A phenylalanine on a short helix marks this site on the target, an Xcc1710-like domain-containing protein from Woeseia. The binder is a nanobody, numbered sequentially along its chain rather than by an antibody scheme.

Target sequence: MKFTRDNHTHLSIRRIERGALTIGEETFTESIALTSDTLLRDWPELAVDQLDLNALQRLLDEKPEVIVLGTGWQHQFAPRELMFDLARRGIGLETMDTPAACRTFNILVGEGRRPAALLLID

Starting nanobody: EVQLLESGGGLVQPGGSLRLSCAASGRTSGIIRMAWFRQAPGKERELVSEIFEDGSTNYADSVKGRFTISRDNSKNTLYLQMNSLKPEDTAVYYCNALDEDRLRYSLYWGQGTLVTVSS

In silico complex, binder last:
């Protein structure tokens, strides 16, 4: 017989506050990216409308099925060309405000998907 | 949500031809691009061809001149005509749709159809 603990090794966003996110036991006040098992720190300030594949390369290296882009506390549009560039790689892009992105990331991880999230904190 | 169902795969000799179909159903009005991907055993999935709303198309270099993507909007069906097939074309072929709904973009996948090119 094997003991299996429920969902306790995945990174999840545990608290969402204006200007701050708590992931695991650590609180972030600057933009952060993650997968279910990796934190990606030190993101330069990025304008959502200027994002391209080069800006996302660190997430692409994680080979995600979908990128969840949290655009800050106000929803912003990602460039249309970025959407097509990701689609050519078979990668989805879902854009939403950062609180919604956090909730979406947690859901996708819980479903066994392989999301990567870039969460802008403004 | 969009559902995609591929058909037309099978066993064919080198130099032969096959026509793949992908029927799209559900909320199809938001589809802005459709594509064929393929995955050979032990390899990463790769883009084969894509077609956009305006009818423009792109092809992977390995299939240019041999494969033709097309779409029948009245039937919500994507096609891939594959001619001059080579053993290297052996793969599971996947239909893919890029959907846009009020600035949310989603990719949908079919379950795939196997193409085997062998003597």
């Amino acid at each position: 017989m094997k003991f299996t603990r429920d969902n306790h090794t995945h990174l999840s966003i545990r608290r969402i506050e204006r200007g701050a996110l708590t992931i695991g036991e650590e609180t972030f006040t600057e933009s952060i990216a993650l997968t279910s098992d990796t934190l990606l720190r030190d993101w330069p300030e990025l304008a959502v409308d200027q994002l391209d594949l080069n800006a996302l390369q660190r997430l692409l290296d994680e080979k995600p099925e979908v990128i969840v882009l949290g655009t800050g506390w106000q929803h912003q549009f990602a460039p249309r060309e970025l959407m097509f560039d990701l689609a050519r790689r078979g990668i989805g892009l879902e854009t939403m405000d950062t609180p919604a992105a956090c909730r979406t990331f947690n859901i996708l991880v819980g479903e066994g998907r392989r999301p990567a999230a870039l969460l802008l904190i403004d | 949500e969009v559902q995609l169902l591929e058909s037309g795969g099978g066993l064919v000799q080198p130099g032969g031809s096959l026509r793949l179909s992908c029927a799209a159903s559900g909320r199809t009005s938001g589809i802005i691009r459709m594509a064929w991907f393929r995955q050979a055993p032990g390899k990463e999935r790769e883009l084969v061809s894509e077609i956009f709303e305006d009818g423009s198309t792109n092809y992977a270099d390995s299939v240019k001149g041999r494969f033709t993507i097309s779409r029948d909007n009245s039937k919500n069906t994507l096609y891939l005509q594959m001619n001059s097939l080579k053993p290297e074309d052996t793969a599971v072929y996947y239909c893919n749709a890029l959907d846009e709904d009020r600035l949310r973009y989603s990719l949908y996948w079919g379950q795939g159809t196997l193409v085997t090119v062998s003597s």

That phenylalanine is F84, and the binder initially meets it with I32, F52 and L98, while also covering the target's A87, R88 and the loop beyond. Each mutant is built from the working design, the best so far, and compared with it. All structures and effects come from computational prediction, and none has been confirmed by experiment.

## Proline at 33

Does R to P at position 33 reduce the binder's affinity for the target? Yes, predicted affinity falls sharply. In CDR1, R33 rests against the target's A87 and hydrogen bonds to its backbone. Proline cannot donate that bond and restricts the binder's own backbone, which may be why the mutant has no reliable placement.

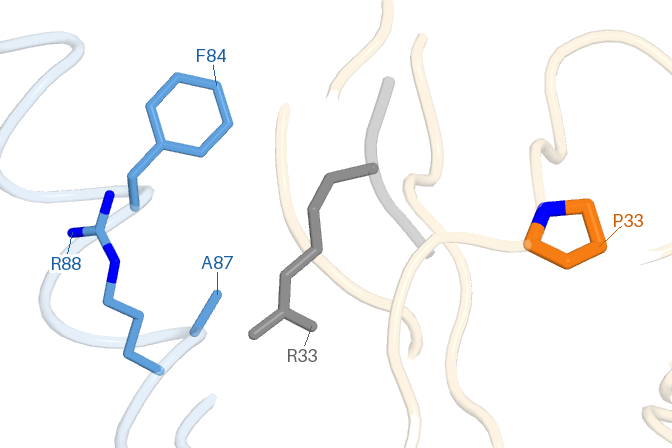
R to P at position 33, overlaid on the earlier pose, with the old side chain gray, the new one orange and target F84, A87 and R88 blue. These views use one predicted model apiece and draw its polar contacts as dashes; some don't hold up in repeat predictions, and the text doesn't count them.

## Glutamine at 52

Is F to Q at position 52 likely to be harmful to binding? No, it is predicted to be beneficial, and the swap is kept. The CDR2 phenylalanine lies against target F84, whereas glutamine only grazes F84 and R88. A flexible, polar side chain may suit this edge better, though the contacts alone do not explain the gain.

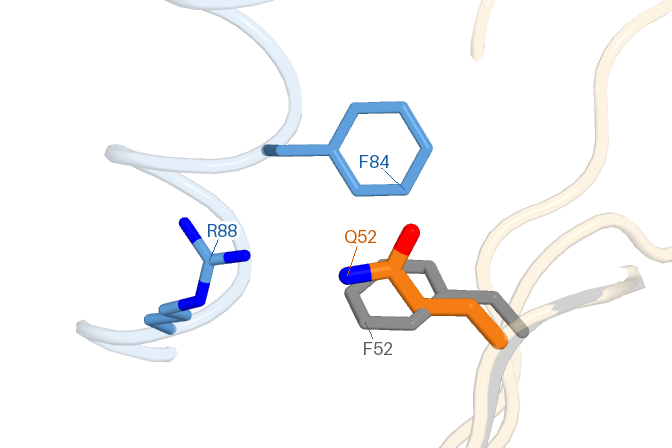
F to Q at position 52, beside target F84 and R88.

## Valine at 32

Would I to V at position 32 hurt how this binder sticks to the target? No, it is expected to help, and valine joins the working design. Both CDR1 residues sit against target F84. Valine is one carbon smaller, so it may keep the hydrophobic contact with less crowding.

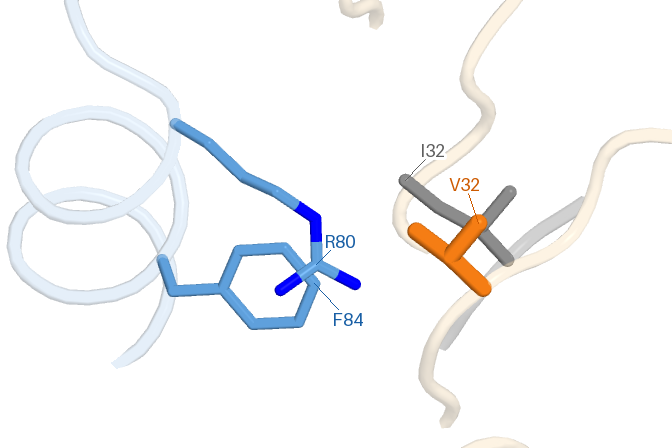
I to V at position 32, near target R80 and F84.

## Phenylalanine at 98

Does L to F at position 98 reduce affinity? Yes, modelled affinity drops steeply. L98 in CDR3 nestles against target F84 and A87, and with phenylalanine no convincing complex emerges. The space may be closely fitted to leucine and unable to take a rigid ring.

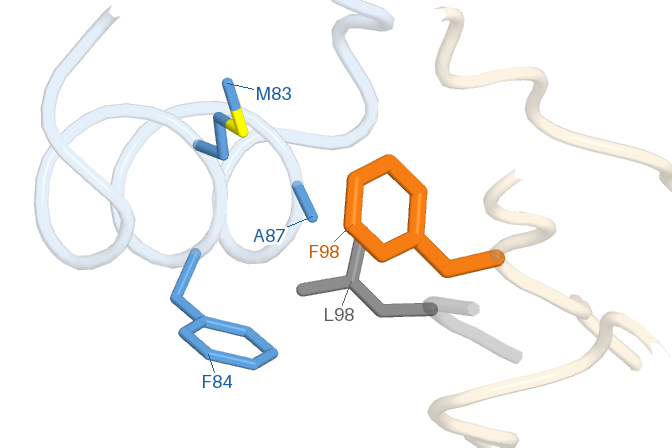
L to F at position 98, with target M83, F84 and A87.

## Isoleucine at 103

Is L to I at position 103 likely to harm binding? Yes, it is predicted to be harmful. Both CDR3 residues lean on F77 in a target loop, and the binder's E100 even gains a salt bridge to target R80. The contacts leave the loss unexplained, but isoleucine branches next to the backbone and may constrain CDR3.

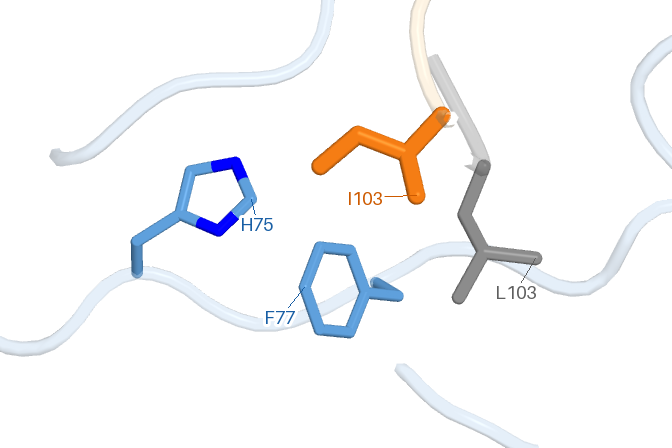
L to I at position 103, near target H75 and F77.

## Proline at 107

Would L to P at position 107 hurt how the binder sticks? Yes, it's predicted to hurt badly. L107 in CDR3 spans target A87, G90, I91 and G92, where the helix gives way to a loop and strand. The mutant cannot be placed with confidence, perhaps because proline lacks leucine's reach and distorts the backbone.

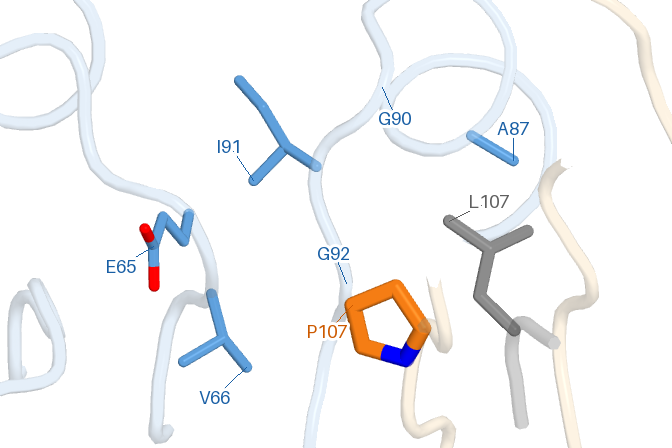
L to P at position 107, with target A87, G90, I91 and G92.

## Lysine at 104

Does R to K at position 104 reduce affinity? No, computed affinity seems steady, and the working design keeps arginine. This CDR3 residue only brushes target F77, and lysine makes no lasting contact. With the charge preserved, there is apparently little to lose.

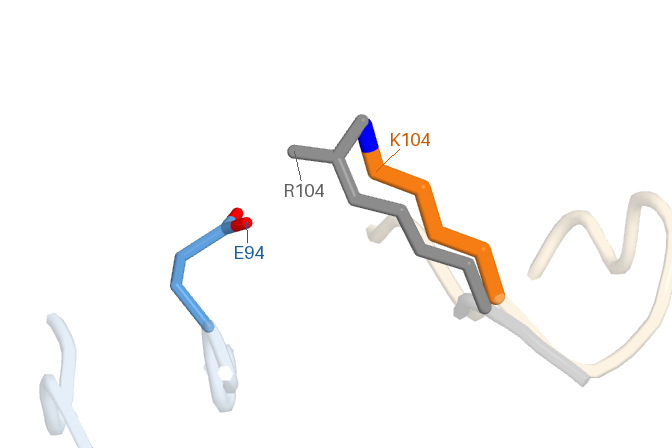
R to K at position 104, with target E94.

## Glycine at 103

Is L to G at position 103 likely to be harmful to binding? No, a benefit is predicted, and glycine is carried forward. Most of the contact with target F77 disappears, so that packing seems dispensable. Glycine may let CDR3 settle more comfortably, which would also fit the poorer result with the stiffer isoleucine.

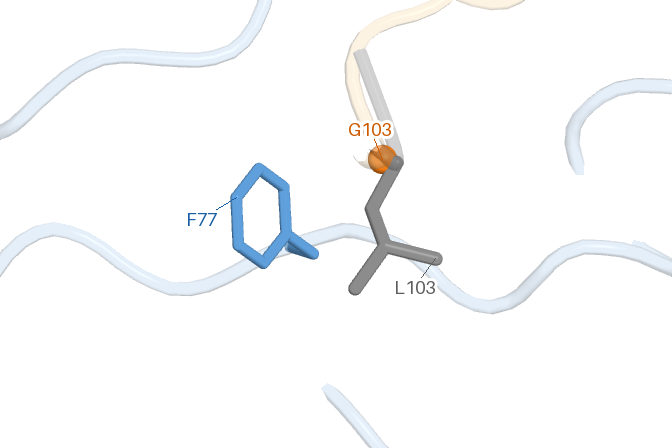
L to G at position 103, beside target F77.

## Threonine at 99

Would D to T at position 99 hurt the binder's hold? No, no real effect is expected, and aspartate stays. Neither CDR3 residue touches the target consistently, which probably explains why removing the charge matters so little.

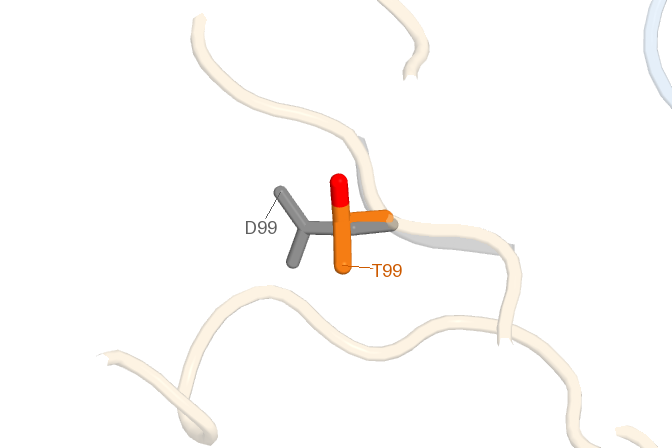
D to T at position 99, with no target residue near enough to draw.

## Tyrosine at 98

Does L to Y at position 98 reduce affinity? Yes, predicted affinity decreases greatly. Leucine's fit against target F84 and A87 gives way to an uncertain arrangement of the two chains. As with phenylalanine, the ring seems a poor shape for this spot.

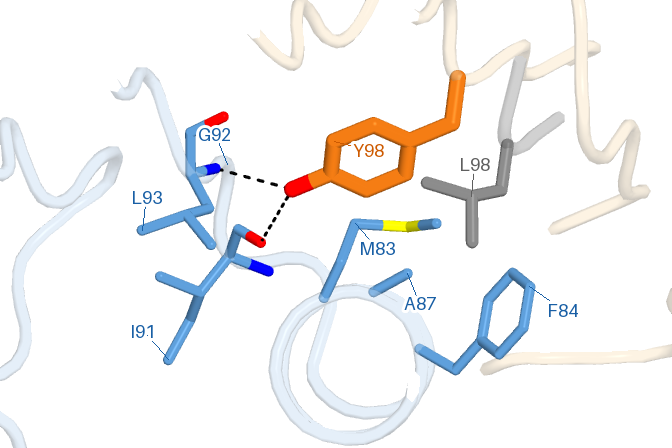
L to Y at position 98, among target residues including M83, F84 and A87.

## Aspartate at 105

Is Y to D at position 105 likely to harm binding? Yes, the predicted harm is large. In the working design, this CDR3 tyrosine lies against target R80 and M83 and hydrogen bonds to R80. With aspartate the binder docks differently, and D105 forms a salt bridge to target R41 and a backbone-to-backbone hydrogen bond with target L39. A short, charged side chain probably cannot replace the ring's packing on the helix.

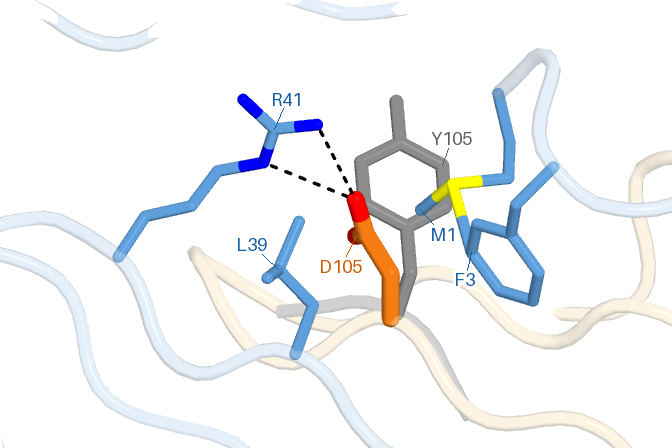
Y to D at position 105, with the old binder overlaid on the new pose near target L39 and R41.

## Asparagine at 33

Would R to N at position 33 hurt how the binder sticks? Yes, it's predicted to hurt a great deal. R33 now contacts both F84 and A87 of the target and bonds to the A87 backbone. Asparagine retains only F84, and the binder's Y105 also loses its packing against target R80. Asparagine can donate hydrogen bonds but is probably too short to make this one.

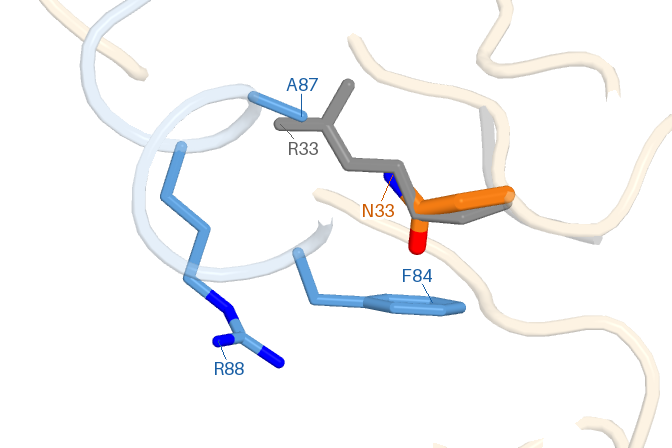
R to N at position 33, with target F84, A87 and R88.

## Isoleucine at 32

Does V to I at position 32 reduce affinity? Yes, modelled affinity decreases. Restoring the starting residue preserves the contact with target F84, so the contacts offer no explanation. The result agrees with the earlier suggestion that the smaller valine fits more easily.

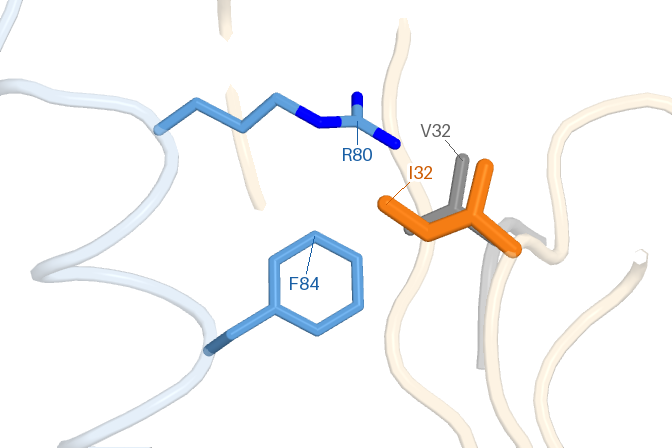
V to I at position 32, near target R80 and F84.

## Leucine at 96

Is N to L at position 96 likely to be harmful to binding? Yes, it is predicted to be very harmful. N96, at the base of CDR3, hardly reaches target A87, yet leucine leaves the binder without a dependable pose. So light a contact does not account for this, and the polar asparagine may instead help shape the binder's own surface.

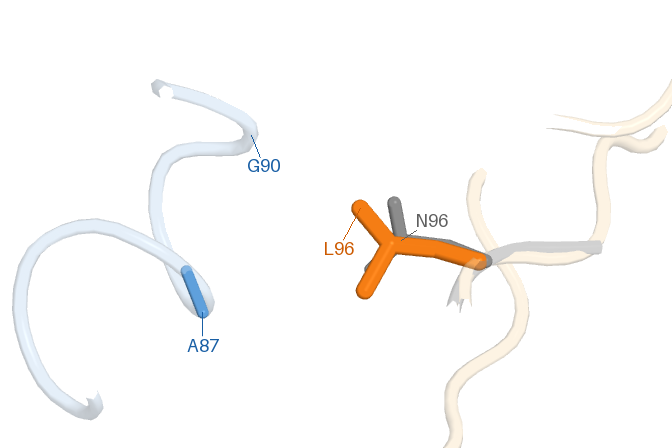
N to L at position 96, overlaid on the earlier pose near target A87 and G90.

## Valine at 98

Would L to V at position 98 hurt the binder's hold? Yes, it is expected to hurt severely. Valine loses target F84 and only skims A87. The binder's F37 and Y105 also stop packing against target R89 and R80, respectively. With both larger and smaller residues faring poorly, this position seems to need leucine's particular length and shape.

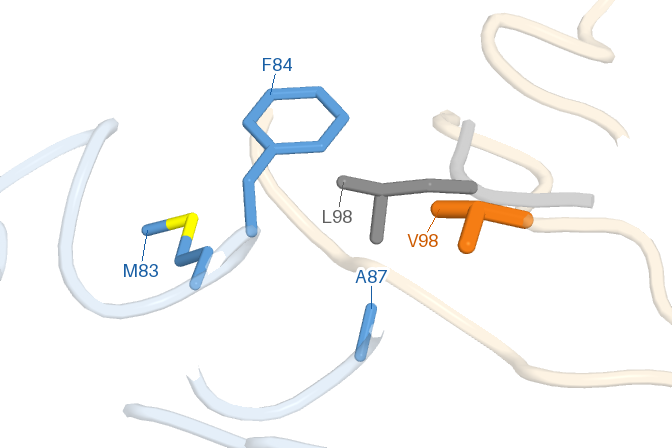
L to V at position 98, with target M83, F84 and A87.

## Glutamine at 33

Does R to Q at position 33 reduce affinity? Yes, computed affinity falls a long way. Glutamine is longer than asparagine, but it too keeps only target F84, losing both the packing and the backbone bond at A87. Arginine's reach and hydrogen-bonding tip appear hard to replace.

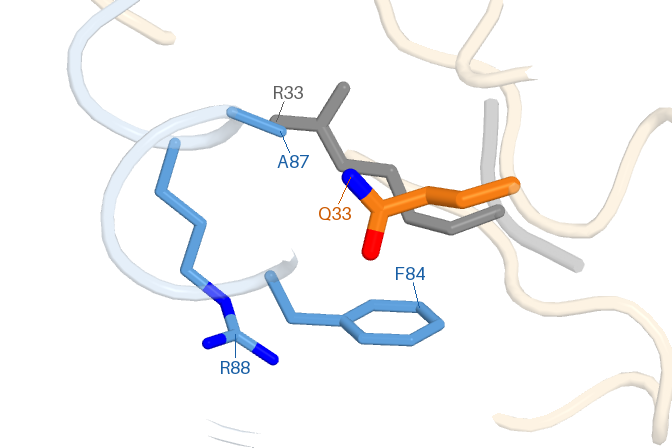
R to Q at position 33, with target F84, A87 and R88.

## Aspartate at 50

Is E to D at position 50 likely to harm binding? Yes, harm is predicted. E50 in CDR2 both lies against target R88 and forms a salt bridge with it, while the shorter aspartate keeps only the bridge. The binder's R33 also loses its bond to target A87 and presses against the like-charged R88. Glutamate's length may help keep the two arginines apart.

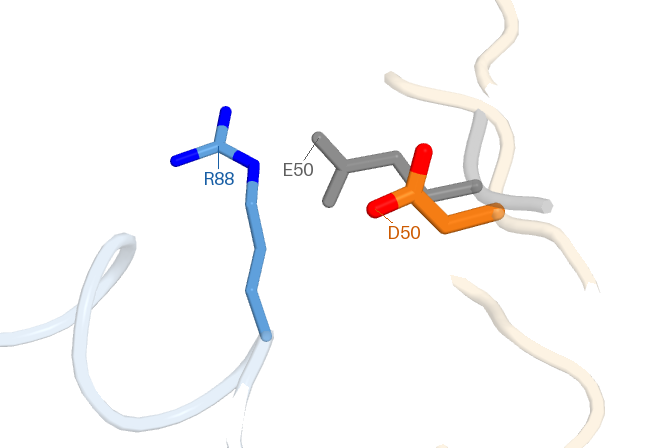
E to D at position 50, beside target R88.

## Lysine at 102

Would R to K at position 102 hurt how the binder sticks? No, the prediction shows no real effect, and the swap is not adopted. Both CDR3 residues are positive and make only glancing contact with target F77, so little changes at the interface.

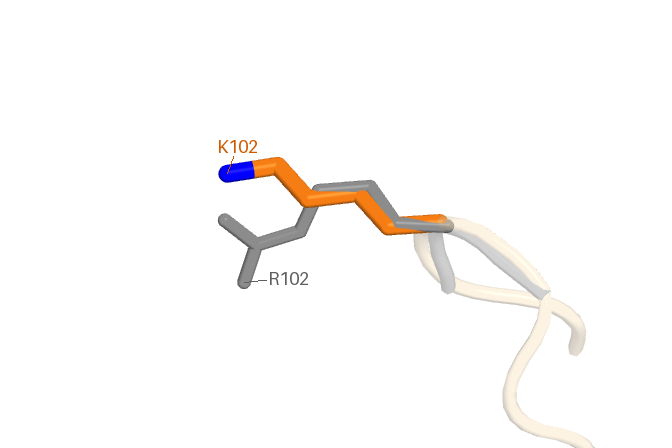
R to K at position 102, with no target residue near enough to draw.

## What this target wants

The best design carries I to V at position 32, F to Q at position 52 and L to G at position 103. It is predicted to bind far better than the starting nanobody, with a confidently modelled interface.

Final nanobody: EVQLLESGGGLVQPGGSLRLSCAASGRTSGIVRMAWFRQAPGKERELVSEIQEDGSTNYADSVKGRFTISRDNSKNTLYLQMNSLKPEDTAVYYCNALDEDRGRYSLYWGQGTLVTVSS

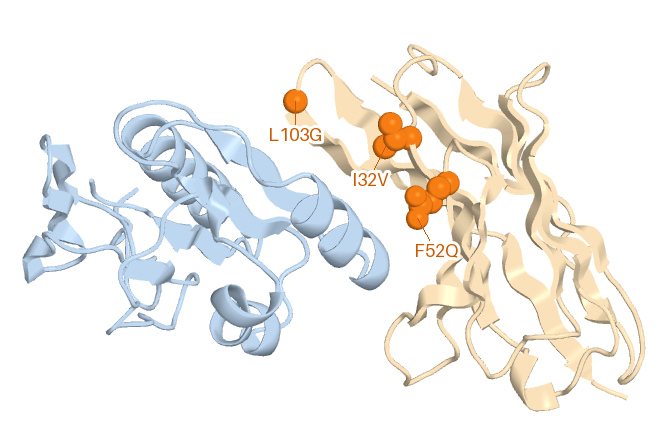
The final complex, with the target pale blue, the binder pale orange and side chains that differ from the start as orange spheres.

The predictions favor a binder fitted closely to the target's helix: arginine at 33 to reach the A87 backbone, leucine at 98 against F84 and A87, tyrosine at 105 over R80 and M83, and glutamate at 50 paired with R88. Leucine at 107 covers the turn beyond the helix, and asparagine is preferred to leucine at 96. The binder's framework contributes contacts that no swap tests, with F37, L47 and W109 along target R88 to G90, and E44 in a salt bridge with target K63.

Around that core, the predictions favor smaller or more flexible residues: valine at 32 and glutamine at 52, both against target F84 in the final complex, and glycine at 103. The swaps at 99, 102 and 104 make little difference. The predictions argue against proline at 33 or 107, rings at 98, isoleucine at 32 or 103, and shorter side chains at 33, 50, 98 or 105, even when a new salt bridge appears in exchange.